# Fitting a minibinder to an archaeal MOSC domain-containing protein

A surface that mixes greasy side chains with charged ones poses a problem: a binder must displace water from the former without leaving the latter buried and unpaired. Here a 65-residue minibinder meets such a site on an archaeal MOSC domain-containing protein. Every structure and outcome below is computed, with nothing measured in a lab.

Target sequence: MSGGDDGTESHSLRGASDRRSLLEFRDVVEGMEPLATAALDDPLNPDELRISLADGIGPASRGRFDVRWSTTNDYNIHYTDDRGRNLRWDVHPHEYPAPDDESHFHPPPDASSDDGAVEASCIDVRQVQLVARATVTLWRTLYDAESLEEPNGVVDPP

Starting binder: MPLSPETRRRLEGLLAYYEAKVAQYSRSIERLRRRGRSRRAERKLEAAREHFRRQIARARALLAQ

Structure prediction before any mutation:
Amino acid sequence: MSGGDDGTESHSLRGASDRRSLLEFRDVVEGMEPLATAALDDPLNPDELRISLADGIGPASRGRFDVRWSTTNDYNIHYTDDRGRNLRWDVHPHEYPAPDDESHFHPPPDASSDDGAVEASCIDVRQVQLVARATVTLWRTLYDAESLEEPNGVVDPP
Amino acid sequence: MPLSPETRRRLEGLLAYYEAKVAQYSRSIERLRRRGRSRRAERKLEAAREHFRRQIARARALLAQ
Repeated sequence: MSGGDDGTESHSLRGASDRRSLLEFRDVVEGMEPLATAALDDPLNPDELRISLADGIGPASRGRFDVRWSTTNDYNIHYTDDRGRNLRWDVHPHEYPAPDDESHFHPPPDASSDDGAVEASCIDVRQVQLVARATVTLWRTLYDAESLEEPNGVVDPP
Repeated sequence: MPLSPETRRRLEGLLAYYEAKVAQYSRSIERLRRRGRSRRAERKLEAAREHFRRQIARARALLAQ
């Protein structure tokens, strides 16, 4: 079985797709990373923002992020490349106001949802522009290091 | 017109940031050239580096006032 369920998280995003947030994410990504080009999957009724990277990390020659963002600020950021490596950061809000973070990282190569593999996400901000900055910064760090070895541990400060 | 000390400090910080980006993109360009592929990616990085080189020139001109 391929990584067929790595485009979905353990919970569905609550709320409708938020077109405005996806456009804000796009603008940050294209403003920060010259190798990134981003477009909505459907300009009228988007489900996701697709970010194509003109080069890949280490042995890869291309990469892509697929971003979903809801009106409740749930999100799914899935990375895949032409070497078949997949990883994902996602966030769901809690039902109660306790500060309990459901921010998760699903590690490569298959964006695993196995209990022992899932980690707390290193992206600890919630505003869409800050999440986009973190995503680009993580990608650029891994790209410069030519390695997907530690994808969920370093966010380059400004 | 003379720059305030605060504005001068901000321009100096921006200059350092721009210089770091030029260095970063130069390393990426060198790696792409060594691999011998993706002339499109190389051109994108060259354009971005040129953009930051222009910002460096502007910041230096303002600091020299």

Each round mutates the working design, the best binder so far, which is replaced only when a variant is predicted to bind better.

## R35->E, R37->K, A41->D

Binder R35 forms a salt bridge with target E146, R37 grazes the target's P59–S61 loop, and A41 rests on target A54. How do these mutations shift binding?

Predicted binding drops sharply, and no reliable bound arrangement emerges. Placing acids near target E146 and D55 probably causes repulsion.

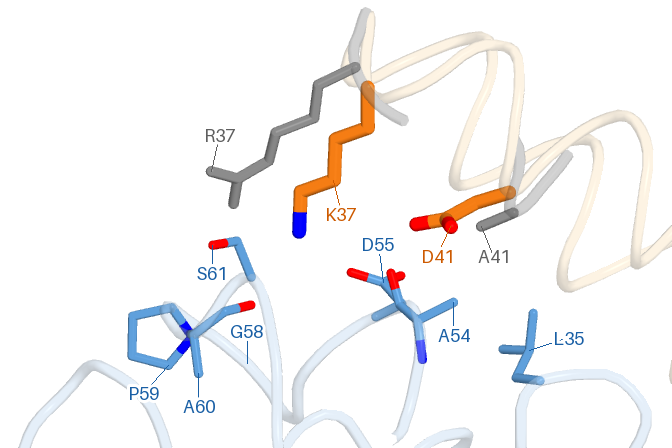
A41->D and R37->K on the earlier pose, with old side chains gray, new ones orange and target residues, including A54, D55 and P59, blue. Throughout, dashed lines are the polar contacts of just the one model drawn; a bond that most other predictions lack is treated as absent in the text.

## Q24->V, S28->E

Binder Q24 lies against target R140 and hydrogen-bonds to target D144, while S28 hydrogen-bonds to that same arginine. Does replacing both leave binding unchanged?

No, modelled binding falls steeply. V24 only brushes target P34. E28 touches target P34 and L35 and pairs with R140, but a new salt bridge apparently cannot make up for the original polar contacts.

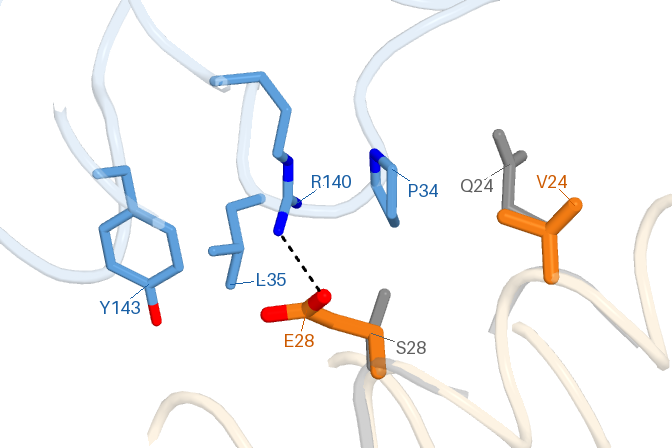
S28->E and Q24->V on the new pose, near target P34, L35 and R140.

## R31->E, R35->K

Binder R31 hydrogen-bonds to the backbone of target Y143 and D144, and both arginines pair with target E146. Do these mutations compromise binding?

Yes, severely in the prediction, which cannot place the binder with confidence. Glutamate likely repels this acidic patch, while lysine keeps the charge but offers fewer hydrogen bonds than arginine.

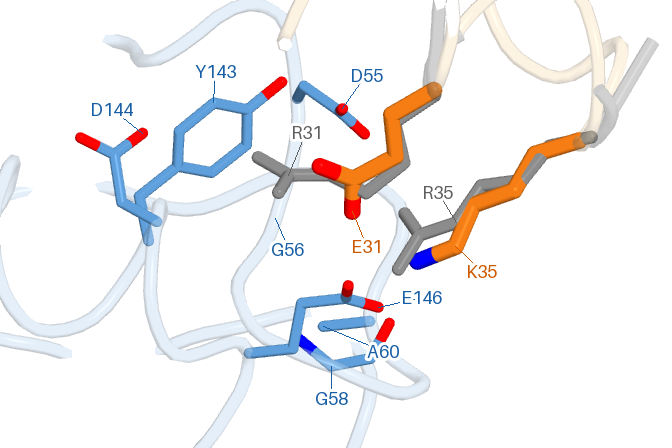
R31->E and R35->K on the earlier pose, near target Y143, D144 and E146.

## L32->W, A41->F

Binder L32 sits against target D55, and A41 against target A54. Which way does binding move with aromatics here?

It is predicted to move far downward. Both rings reach target L35 and A54, but the binder shifts and R35 loses its salt bridge to target E146. The added bulk may push the binder out of position.

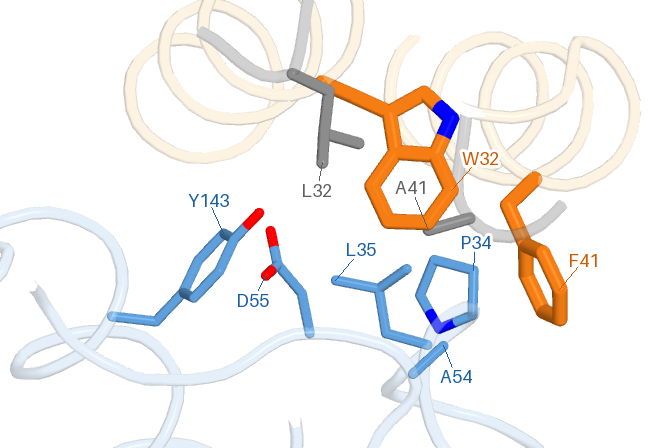
A41->F and L32->W near target L35, A54 and D55.

## Y25->D, K44->L

Binder Y25 leans on target P34 and R140, and K44 hydrogen-bonds to target T37. Is binding the same after these mutations?

No, predicted binding rises, and this becomes the working design. D25 forms a salt bridge with target R140, and L44 meets target L35. Binder R31 also gains a salt bridge to target D144, although Q24 loses its hydrogen bond there. Charge pairing, hydrophobic contact or both could explain the gain.

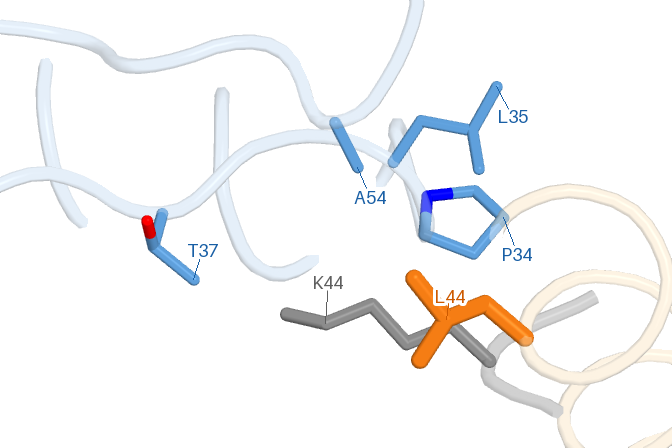
K44->L near target P34, L35 and T37.

## S28->K, R31->W, R37->H

Binder S28 now hydrogen-bonds to target R140 and D144, R31 pairs with target D144 and E146, and R37 bonds to target G58's backbone. Does changing all three harm binding?

Yes, computed binding suffers badly, with no dependable placement. Tryptophan cannot form arginine's salt bridges, and K28 may repel target R140.

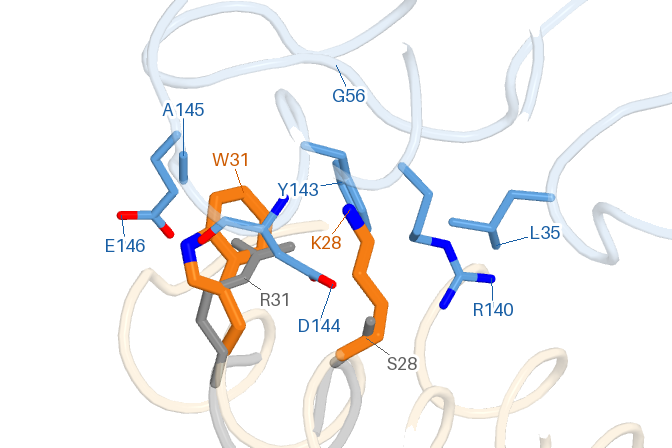
R31->W and S28->K on the earlier pose, near target R140, D144 and E146.

## L44->I, L45->K

Both binder leucines touch target L35, and L45 also covers target P34. How does binding respond?

The prediction is much weaker, and the binder's position becomes uncertain. Burying lysine's charge against a greasy patch seems the likelier cause, though neither mutation is tested alone.

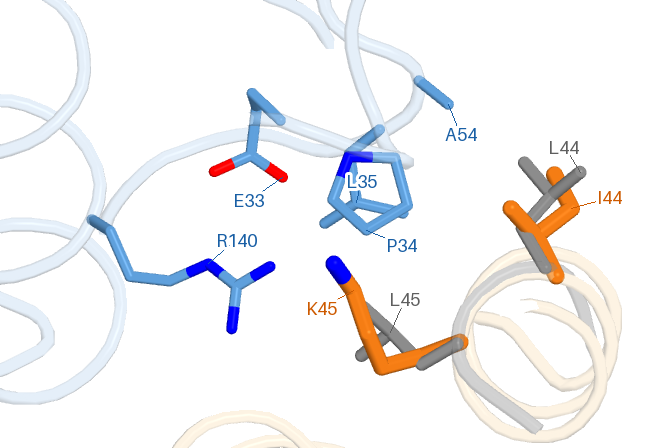
L45->K and L44->I on the earlier pose, near target P34 and L35.

## Q24->D, L32->M

Binder Q24 rests on target R140, while L32 skims target D55 and Y143. Does binding hold steady?

No, it is expected to fall a long way. D24 hardly reaches R140, and M32 keeps the same faint contacts. These small differences do not explain so large a loss.

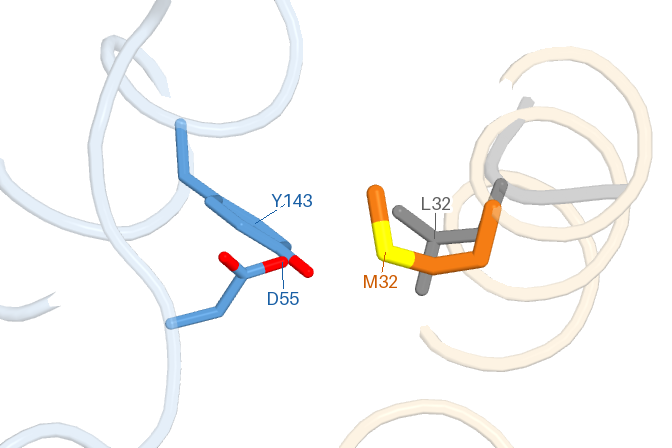
L32->M near target D55 and Y143.

## D25->T, R37->I, L45->G

Binder D25 pairs with target R140, R37 bonds to target G58's backbone, and L45 covers target P34 and L35. Do these replacements weaken binding?

Yes, greatly, as modelled. The binder shifts, and none of the new residues keeps a stable contact. Losing three different attachments together probably leaves too little holding it in place.

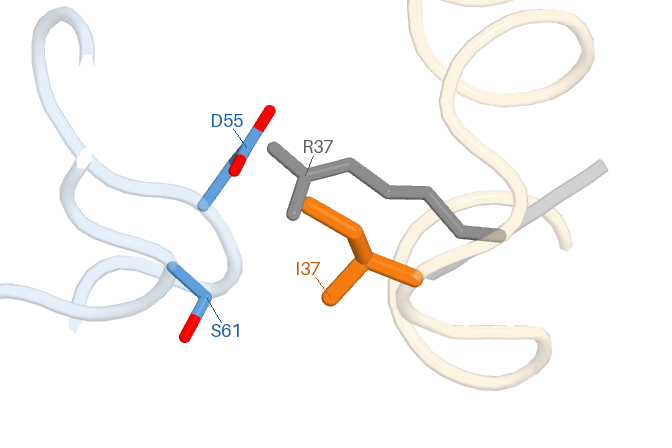
R37->I on the new pose, with target D55 and S61.

## D25->Y, L44->D

Binder D25 offsets the charge of target R140, and L44 lies against target L35. Where do tyrosine and aspartate take binding?

Predicted binding goes sharply down. Y25 returns to target P34 and R140 without a salt bridge, and D44 merely grazes P34. Both chemical matches made in the fifth round are undone, which likely accounts for the loss.

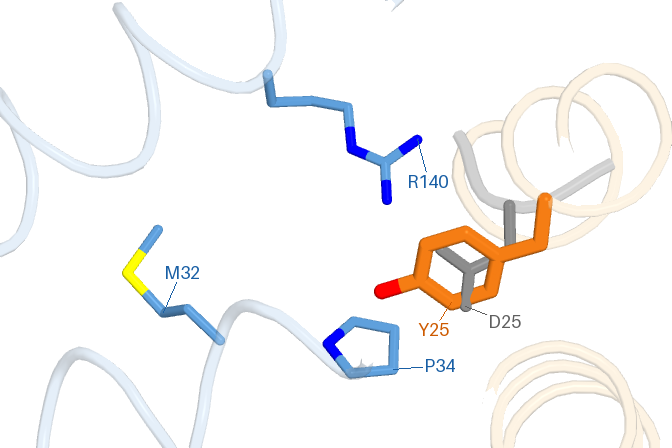
D25->Y near target M32, P34 and R140.

## Y17->N, K21->Y

Binder Y17 brushes target G31 and M32, and K21 hydrogen-bonds to M32's backbone. Is binding left unchanged?

Yes, the prediction is about the same, so the working design stays. N17 lightly touches target R133, and Y21 settles against M32, perhaps trading a hydrogen bond for packing of similar value.

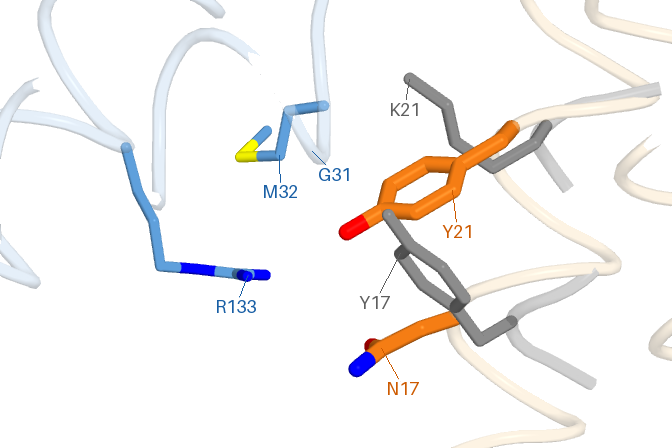
K21->Y and Y17->N near target G31, M32 and R133.

## R40->Y, L44->V

Binder R40 just reaches target A54, and L44 contacts target L35. Does this pair of mutations impair binding?

No, modelled binding is roughly intact, though neither is carried forward. Y40 rests on A54 and V44 on target P34 and L35, suggesting that a smaller hydrophobic residue can serve at position 44.

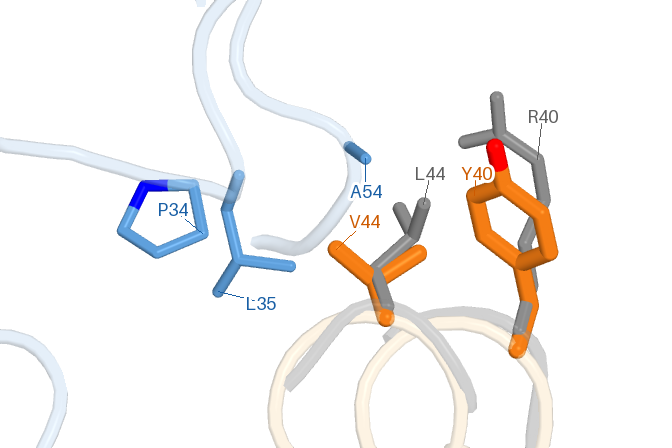
L44->V and R40->Y near target P34, L35 and A54.

## K21->L, A41->V, L44->I

Binder K21 bonds to target M32's backbone, A41 touches target L35 and D55, and L44 also meets L35. How does binding shift, if at all?

It shifts upward in the prediction, and all three mutations enter the working design. L21 lies against M32, V41 keeps alanine's partners, and I44 spans target P34 and L35. Binder Y17 and A20 also settle onto target P158. Broader hydrophobic coverage probably helps, though no single mutation can take the credit.

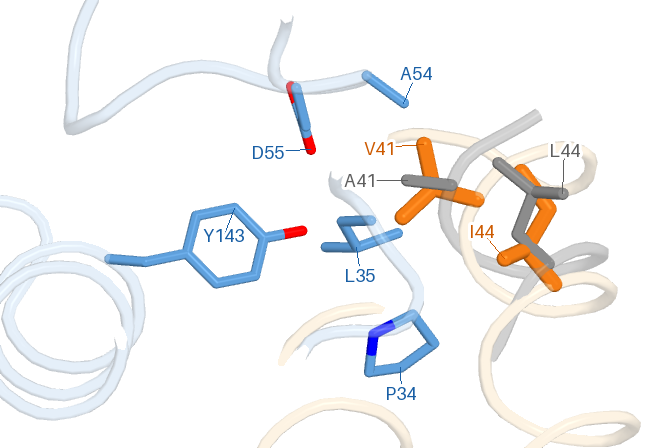
A41->V and L44->I near target P34, L35 and D55.

## Y17->R, S28->V

Binder Y17 now nestles against target M32, R133 and P158, and S28 hydrogen-bonds to target R140 and D144. Does binding stay level?

No, computed binding plunges. R17 finds no lasting partner, possibly repelled by R133, and binder A20 and L21 lose their packing. V28 touches target Y143 but lacks serine's hydrogen-bonding hydroxyl.

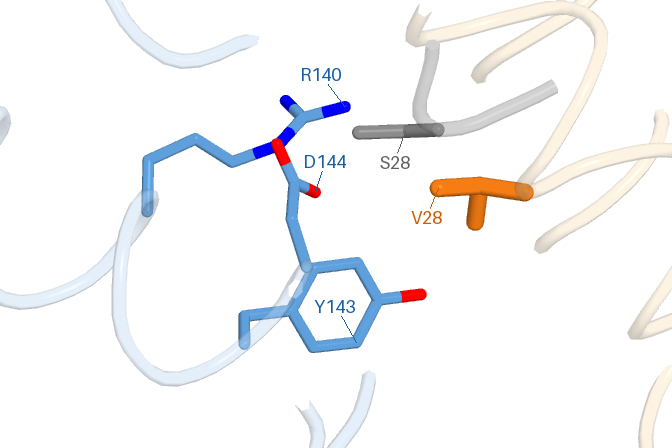
S28->V near target R140, Y143 and D144.

## D25->W, R37->N

Binder D25 pairs with target R140, while R37 pairs with target D55 and bonds to the backbone of target G56, G58 and A60. Do these mutations undermine binding?

Yes, predicted binding declines. W25 rests on target P34, and N37 makes no steady contact. Both salt bridges are gone, and asparagine is probably too short to reach the target's loop.

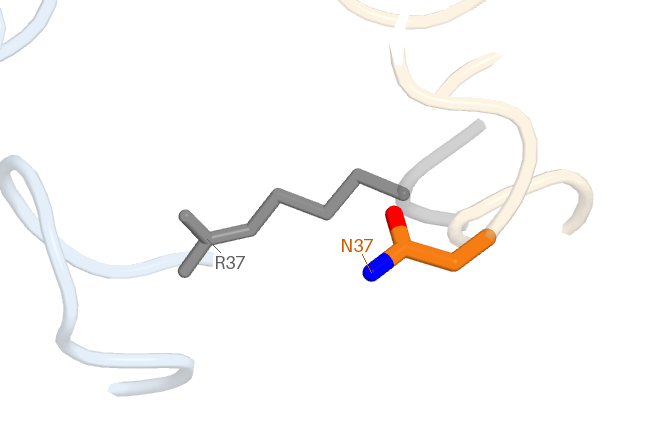
R37->N on the new pose, with no target residue close enough to draw.

## L32->D, R35->N, L45->M

Binder L32 skims target D55 and Y143, R35 pairs with target E146, and L45 covers target P34 and L35. What happens to binding?

It is predicted to drop steeply. M45 keeps leucine's partners and N35 hydrogen-bonds to E146, but D32 sits near target D144, and binder R31 loses its hold on target Y143. Repulsion and a missing salt bridge are plausible causes.

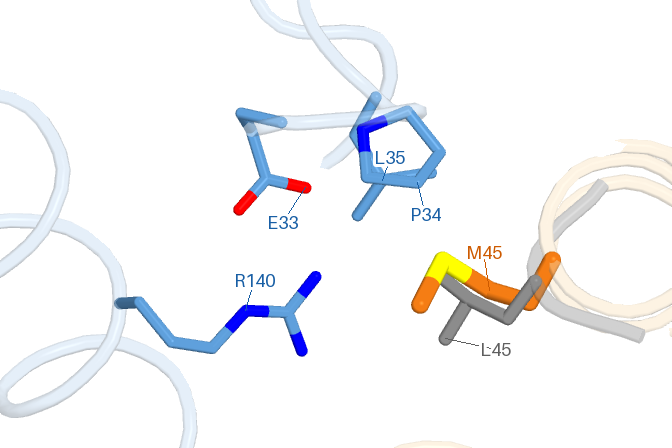
L45->M near target P34, L35 and R140.

## The resulting design

The best design comes from the thirteenth round. It carries K21->L, Y25->D, A41->V and K44->I relative to the start and is predicted to bind far better, with a confidently modelled interface.

Final binder: MPLSPETRRRLEGLLAYYEALVAQDSRSIERLRRRGRSRRVERILEAAREHFRRQIARARALLAQ

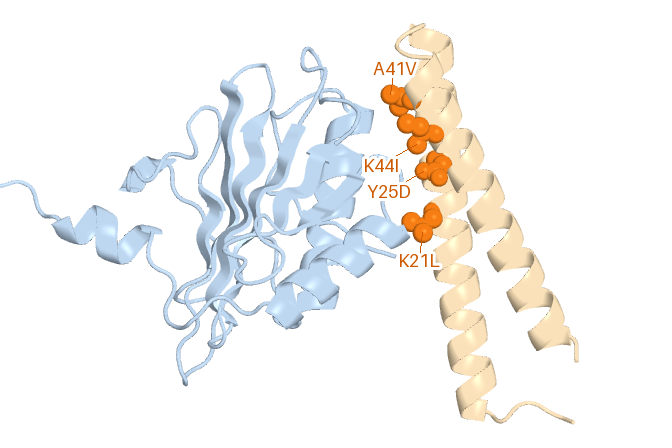
The final complex, with the target pale blue, the binder pale orange and side chains that differ from the start as orange spheres.

## What this target wants

Because mutations always come in groups, preferences at single positions are inferences. The predictions favor aliphatic side chains at binder positions 41, 44 and 45 around target P34 and L35, with binder Y17, A20 and L21 covering target M32 and P158.

They also favor matched polar groups: aspartate at 25 for target R140, glutamine at 24 beside it, and serine at 28 linking target R140 and D144. Arginines at 31 and 35 suit the target's acidic D144 and E146 patch, and another at 37 holds the target's D55 loop.

The predictions argue against acids at binder positions 31, 32, 35 and 41, charges at 44 or 45, larger residues at 28, and bulky rings at 32 and 41 together.